The starting design is a 63-residue helical minibinder that settles into no definite position on its target, alkyl hydroperoxide reductase C from Pseudomonas aeruginosa. All structures here are modelled, and all effects on binding are predicted from them rather than measured.

Target sequence: MSLINTQVQPFKVNAFHNGKFIEVTEESLKGKWSVLIFMPAAFTFNCPTEIEDAANNYGEFQKAGAEVYIVTTDTHFSHKVWHETSPAVGKAQFPLIGDPTHQLTNAFGVHIPEEGLALRGTFVINPEGVIKTVEIHSNEIARDVGETVRKLKAAQYTAAHPGEVCPAKWKEGEKTLAPSLDLVGKI

Starting binder sequence: RRAARNSSAERRQILRELRAILFFARNNGGNPEIVRAARQVLREMVRYYGADPVRAALRALLS

Predicted starting complex, target first:
Amino acid sequence: MSLINTQVQPFKVNAFHNGKFIEVTEESLKGKWSVLIFMPAAFTFNCPTEIEDAANNYGEFQKAGAEVYIVTTDTHFSHKVWHETSPAVGKAQFPLIGDPTHQLTNAFGVHIPEEGLALRGTFVINPEGVIKTVEIHSNEIARDVGETVRKLKAAQYTAAHPGEVCPAKWKEGEKTLAPSLDLVGKI
Amino acid sequence: RRAARNSSAERRQILRELRAILFFARNNGGNPEIVRAARQVLREMVRYYGADPVRAALRALLS
């Protein structure tokens, strides 16, 4: 079963953010757009490249009124140390969620049970807590966070313009379609 | 240290968090910098929960 258009279920986890530990729940996601980016593990080689890409794009997420959350199965204690010791991760201004109980990893269907790690899953979630996009990669294939920004903006647009759809490769500012029988065979 | 619920739930939470640290250290034990980071993470846990609950959980996992 796809998670698309489903409600994020209740959860309670800890994160490292802005030099302190915070609690994140499903209520933390309400009232703004949220992007959850799951990664296999702290203190690896490929995950810092993705965190740095997210950090380099964070201005675009902030302009769009969205928050970014990184999730690994490490603890928030690990994320504090990681942030303090990795130049790439040190750029992160967004919460680094620890999920050692696999609560989120299981709920979002990205847990690798035999490894106790997460797949590279990305979820765009609307202000009501509804999942609008899902992208899941095997662990050897890192993501392009710029594409996540593009998808966030498309989800925001279609939420604000019911009945319109963003066509292939749509970027903010381009035309959309309003599906109808009159369009069949004309495109 | 804040007054914590000194319950079976807290003990289970500490155990889960320690398993994550030990998994991290085991999977990266050939790199001295990563082993040092794991020790720092353990120190942060001790600072938060207190030494006695963390030591008790470590003994349980390593026995």

The first design carries the swap V41D, in the binder's second helix, and computed binding goes down. A small hydrophobic side chain becomes a charged one, but neither version docks reliably, so contacts cannot explain the loss. Val41 stays.

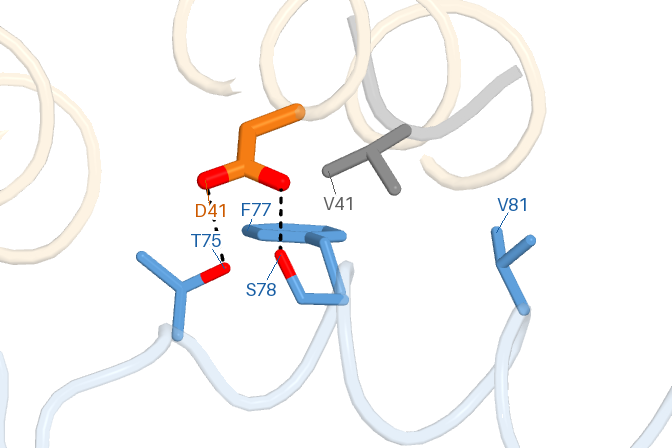
V41D with target Thr75, Phe77, Ser78 and Val81, showing the old side chain in gray, the new one in orange and target residues in blue. Throughout, dashed lines are the polar contacts of just the one model drawn; some don't hold up in repeat predictions, and the text doesn't count them.

The swap N28M, in the first helix, is predicted to be beneficial. The binder now takes up a defined position, with Met28 grazing target Thr44. A flexible, nonpolar side chain may suit this loop better than an amide, though so light a contact hardly explains the gain. This becomes the best design so far.

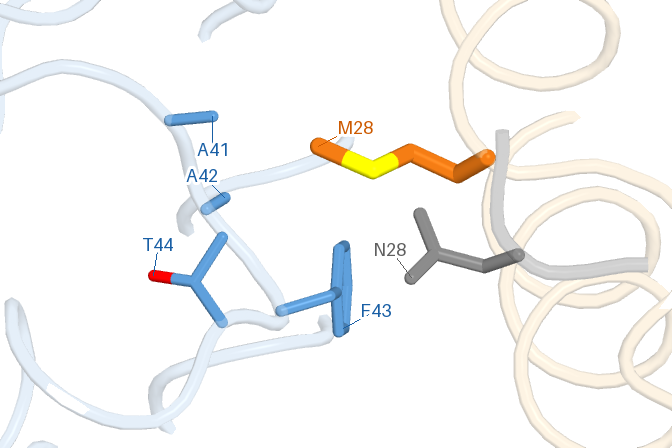
N28M with target Ala41, Ala42, Phe43 and Thr44.

With E44L added in the second helix, predicted affinity is far lower. Binder Glu44 lies against target Phe77 and Lys80 and forms a salt bridge with the lysine. Leucine cannot pair with that charge, and the binder loses its defined position. The bridge probably outweighs any repulsion from nearby target Glu84, and Glu44 is retained.

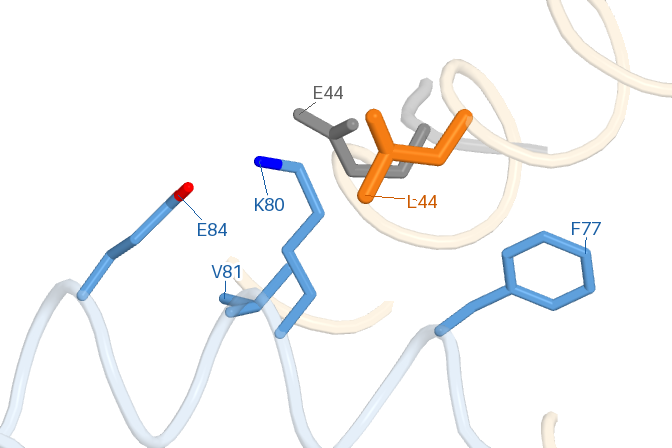
E44L with target Phe77, Lys80, Val81 and Glu84.

Three first-helix swaps, R16H, F23R and F24Y, are together predicted to be neutral. His16 keeps the contact with target Thr101 and adds Pro100. Arg23 gives up packing against target Glu115 but hydrogen-bonds to His102 and the Gly116 backbone. Tyr24 rests on target Phe43, as phenylalanine does. Gains and losses may cancel, and none of the swaps is kept.

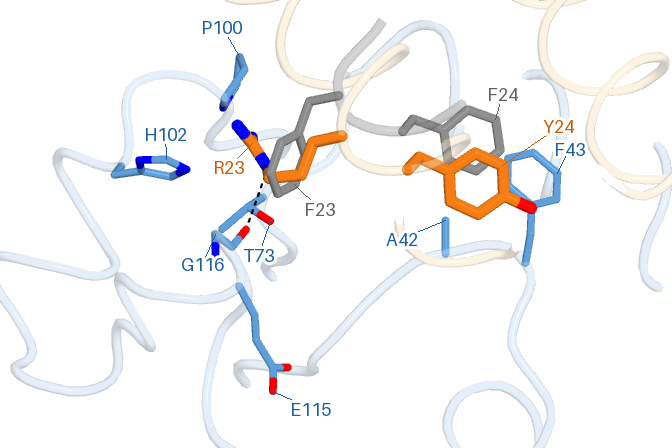
F23R and F24Y with target residues including Phe43, His102, Glu115 and Gly116.

Pairing R16Q with V41E leaves computed binding about the same. Gln16 still meets target Thr101. Glu41 occupies valine's place against target Phe77, Ser78 and Val81 and adds a hydrogen bond to the serine, which may offset the cost of putting a charge among nonpolar groups. Binder Phe24 also shifts from target Phe43 to Thr73, Asp74 and Leu117. The pair is set aside.

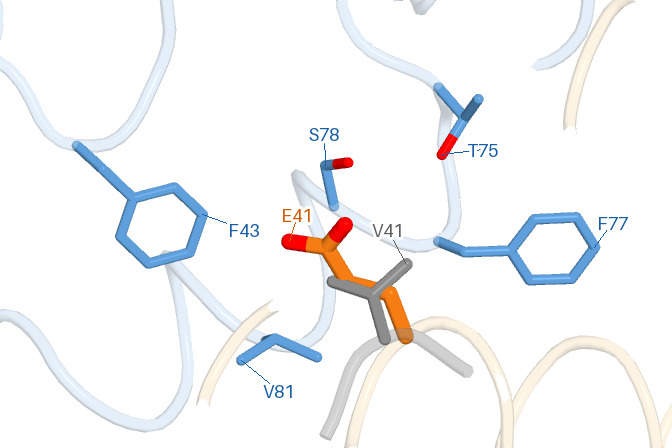
V41E with target Phe43, Thr75, Phe77, Ser78 and Val81.

The swap Q40I, in the second helix, is disfavored by the calculation. Isoleucine touches target Val81 just as glutamine does, but binder Glu44 no longer packs against target Lys80. Disturbing that pair may cost more than a new contact between binder Met28 and target Ala41 returns.

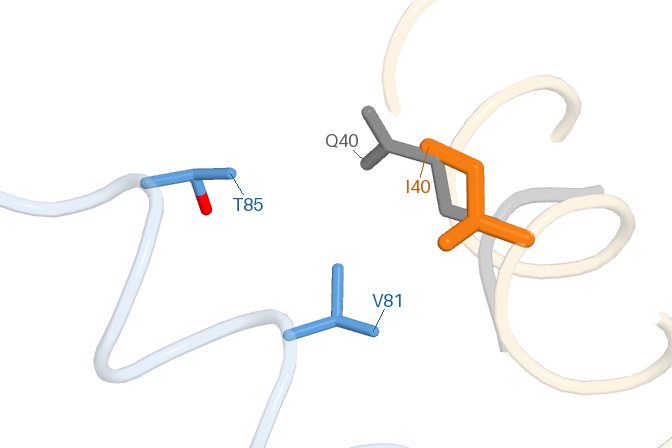
Q40I with target Val81 and Thr85.

At the same position, Q40L is inferior by the score to the best design so far. The contact with target Val81 persists and nothing changes elsewhere, so the contacts offer no explanation. Greater hydrophobicity alone seems not to help here, and Gln40 remains.

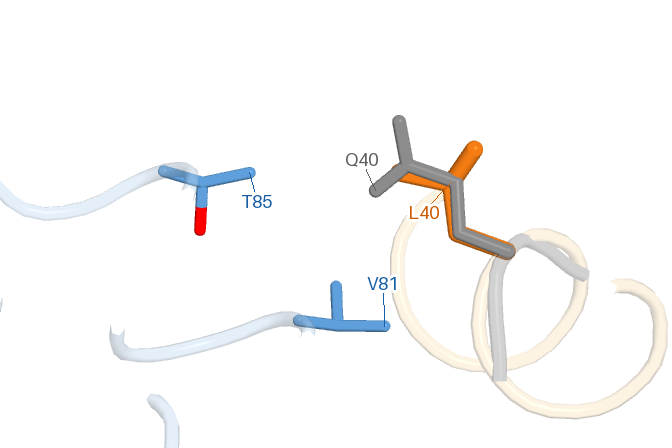
Q40L with target Val81 and Thr85.

With R16A, in the first helix, computed binding goes up. Alanine still reaches target Thr101, and neighboring binder Glu17 now packs against target Pro100. Removing a long, charged side chain plausibly lets the helix sit more snugly on this loop. Ala16 joins Met28 in the best design so far.

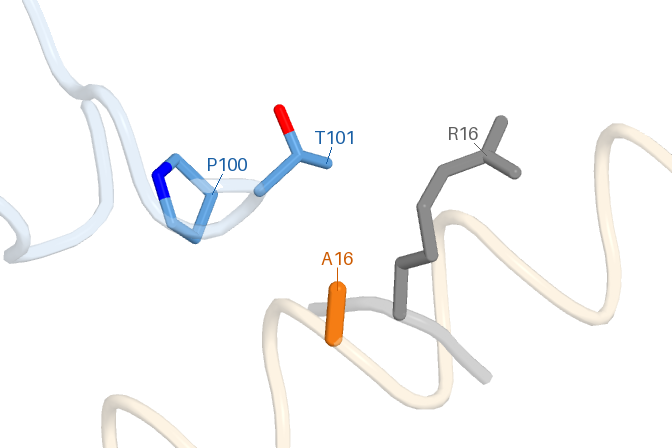
R16A with target Pro100 and Thr101.

The next design makes F23R on its own, and predicted affinity is slightly higher. Phe23 lies against target Glu115 and Leu117, whereas arginine lies along Gly116 and Leu117 and hydrogen-bonds to Thr73 and the Gly116 backbone. These polar bonds may account for the small gain, and Arg23 is carried forward.

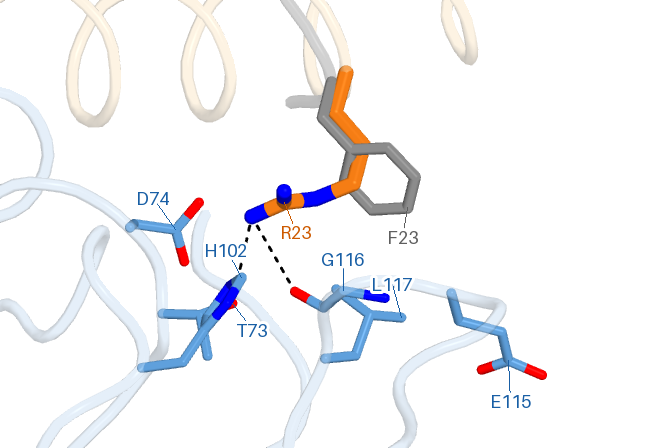
F23R with target residues including Thr73, Glu115, Gly116 and Leu117.

The combination of A20I, Q40K and V41S is predicted to be deleterious. Ile20, in the first helix, packs more fully than alanine against target Thr75 and Pro100, and Lys40 keeps the contact with target Val81. Ser41 hydrogen-bonds to target Ser78 but loses Val81. Meanwhile binder Ala16 leaves target Thr101, and Arg23 loses its bond to the target backbone. Added bulk at 20 or lost packing at 41 could be responsible, but the effects cannot be separated. All three are dropped.

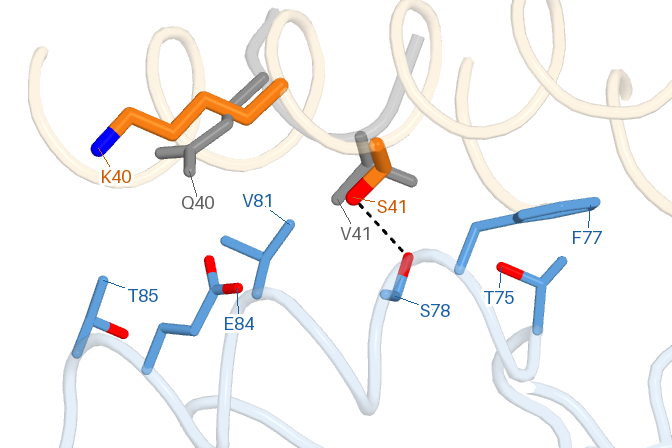
V41S and Q40K with target residues including Phe77, Ser78, Val81 and Thr85.

A design with R23L, F24V and Q40M is superior by the score. Leu23 stays against target Gly116 without arginine's hydrogen bonds, and Val24 only brushes target Phe43 and Asp74. Met40 reaches target Thr85 as well as Val81, which isoleucine and leucine do not. That reach may help, although no single swap can be credited. All three are kept, so the Arg23 hydrogen bonds appear dispensable.

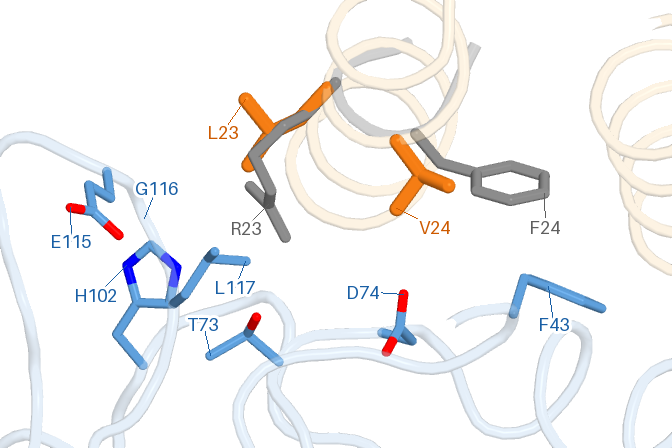
R23L and F24V with target residues including Phe43, Asp74 and Gly116.

With Q13L, I21T and I34F together, computed binding goes down. Binder positions 13 and 21, in the first helix, only skim the target before and after. In the second helix, Ile34 packs against target Phe43, but the larger Phe34 finds no stable partner. Binder Ala16 also loses target Pro100 and Thr101, and Glu17 loses target Phe77. These losses may outweigh new backbone hydrogen bonds at the binder's N-terminus, and the swaps are discarded.

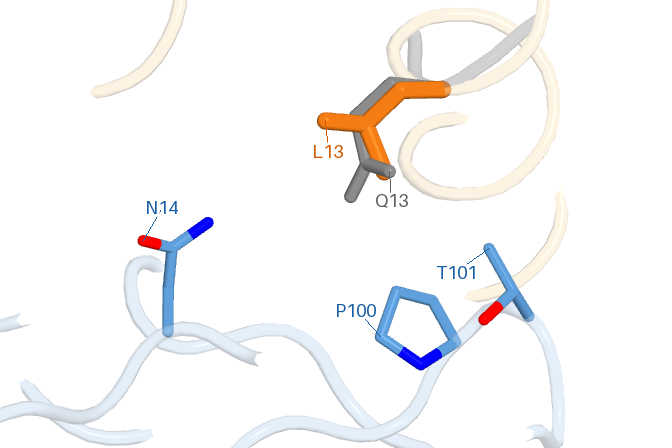
Q13L with target Asn14, Pro100 and Thr101.

The pair I21V and N31S is favored by the calculation. Val21, like isoleucine, lightly touches target Thr75 and Ser78, while binder position 31, in a loop, makes no lasting contact in either form. The contacts leave this gain unexplained. Both swaps enter the best design so far.

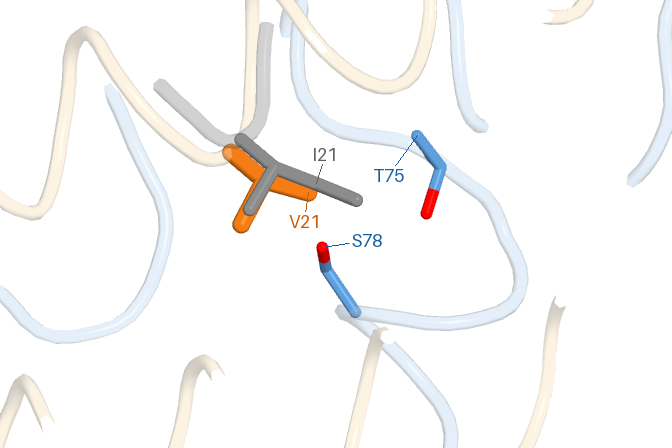
I21V with target Thr75 and Ser78.

For A37E, in the second helix, predicted affinity is lower. Both side chains meet target Phe43, but glutamate brings a charge to a nonpolar ring, and binder Glu44 now lies near the like charge of target Glu84. Either could contribute, and Ala37 stays.

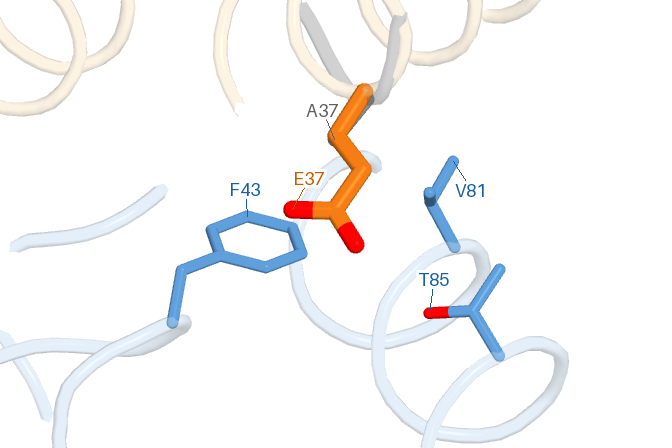
A37E with target Phe43, Val81 and Thr85.

The swap M45A, also in the second helix, is predicted to be strongly deleterious. Met45 rests against target Phe77, and with alanine the binder no longer docks in a consistent way. The long nonpolar side chain probably anchors the helix on that ring in a way a methyl group cannot. Met45 is retained.

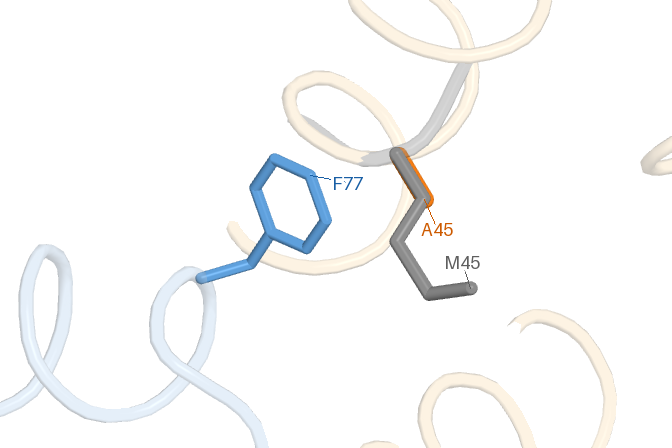
M45A with target Phe77.

The best design overall is therefore the one that adds I21V and N31S. It differs from the start by R16A, I21V, F23L, F24V, N28M, N31S and Q40M, its modelled interface is well defined, and its predicted affinity is far higher.

Final binder sequence: RRAARNSSAERRQILAELRAVLLVARNMGGSPEIVRAARMVLREMVRYYGADPVRAALRALLS

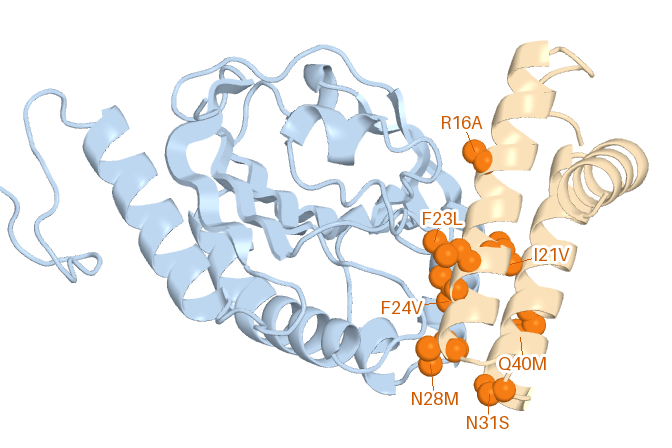
The whole final complex, with the target in pale blue, the binder in pale orange and side chains that differ from the start as orange spheres.

The predictions favor a binder that covers two aromatic residues of this target, Phe77 and Phe43, mostly with nonpolar side chains. Binder Val41, Met45, Tyr48 and Tyr49 gather around Phe77, while Val24, Ile34, Ala37 and Val41 meet Phe43, and Met28 lies on target Phe45. The clearest requirements are a substantial hydrophobic side chain at binder position 45 and an acidic one at 44 to pair with target Lys80. Alanine is favored at 16, against target Pro100 and Thr101, and methionine at 28. Methionine at 40, spanning target Val81 and Thr85, and leucine at 23, on target Gly116, are supported only as part of a group.

The predictions weigh most heavily against replacing binder Glu44 with leucine or trimming Met45 to alanine. They also disfavor glutamate at 37, isoleucine or leucine at 40 and, less certainly, short polar side chains at 41 or an aromatic ring at 34. Added hydrogen bonds bring little computed benefit here, so the nonpolar packing and the salt bridge to target Lys80 are the features to preserve.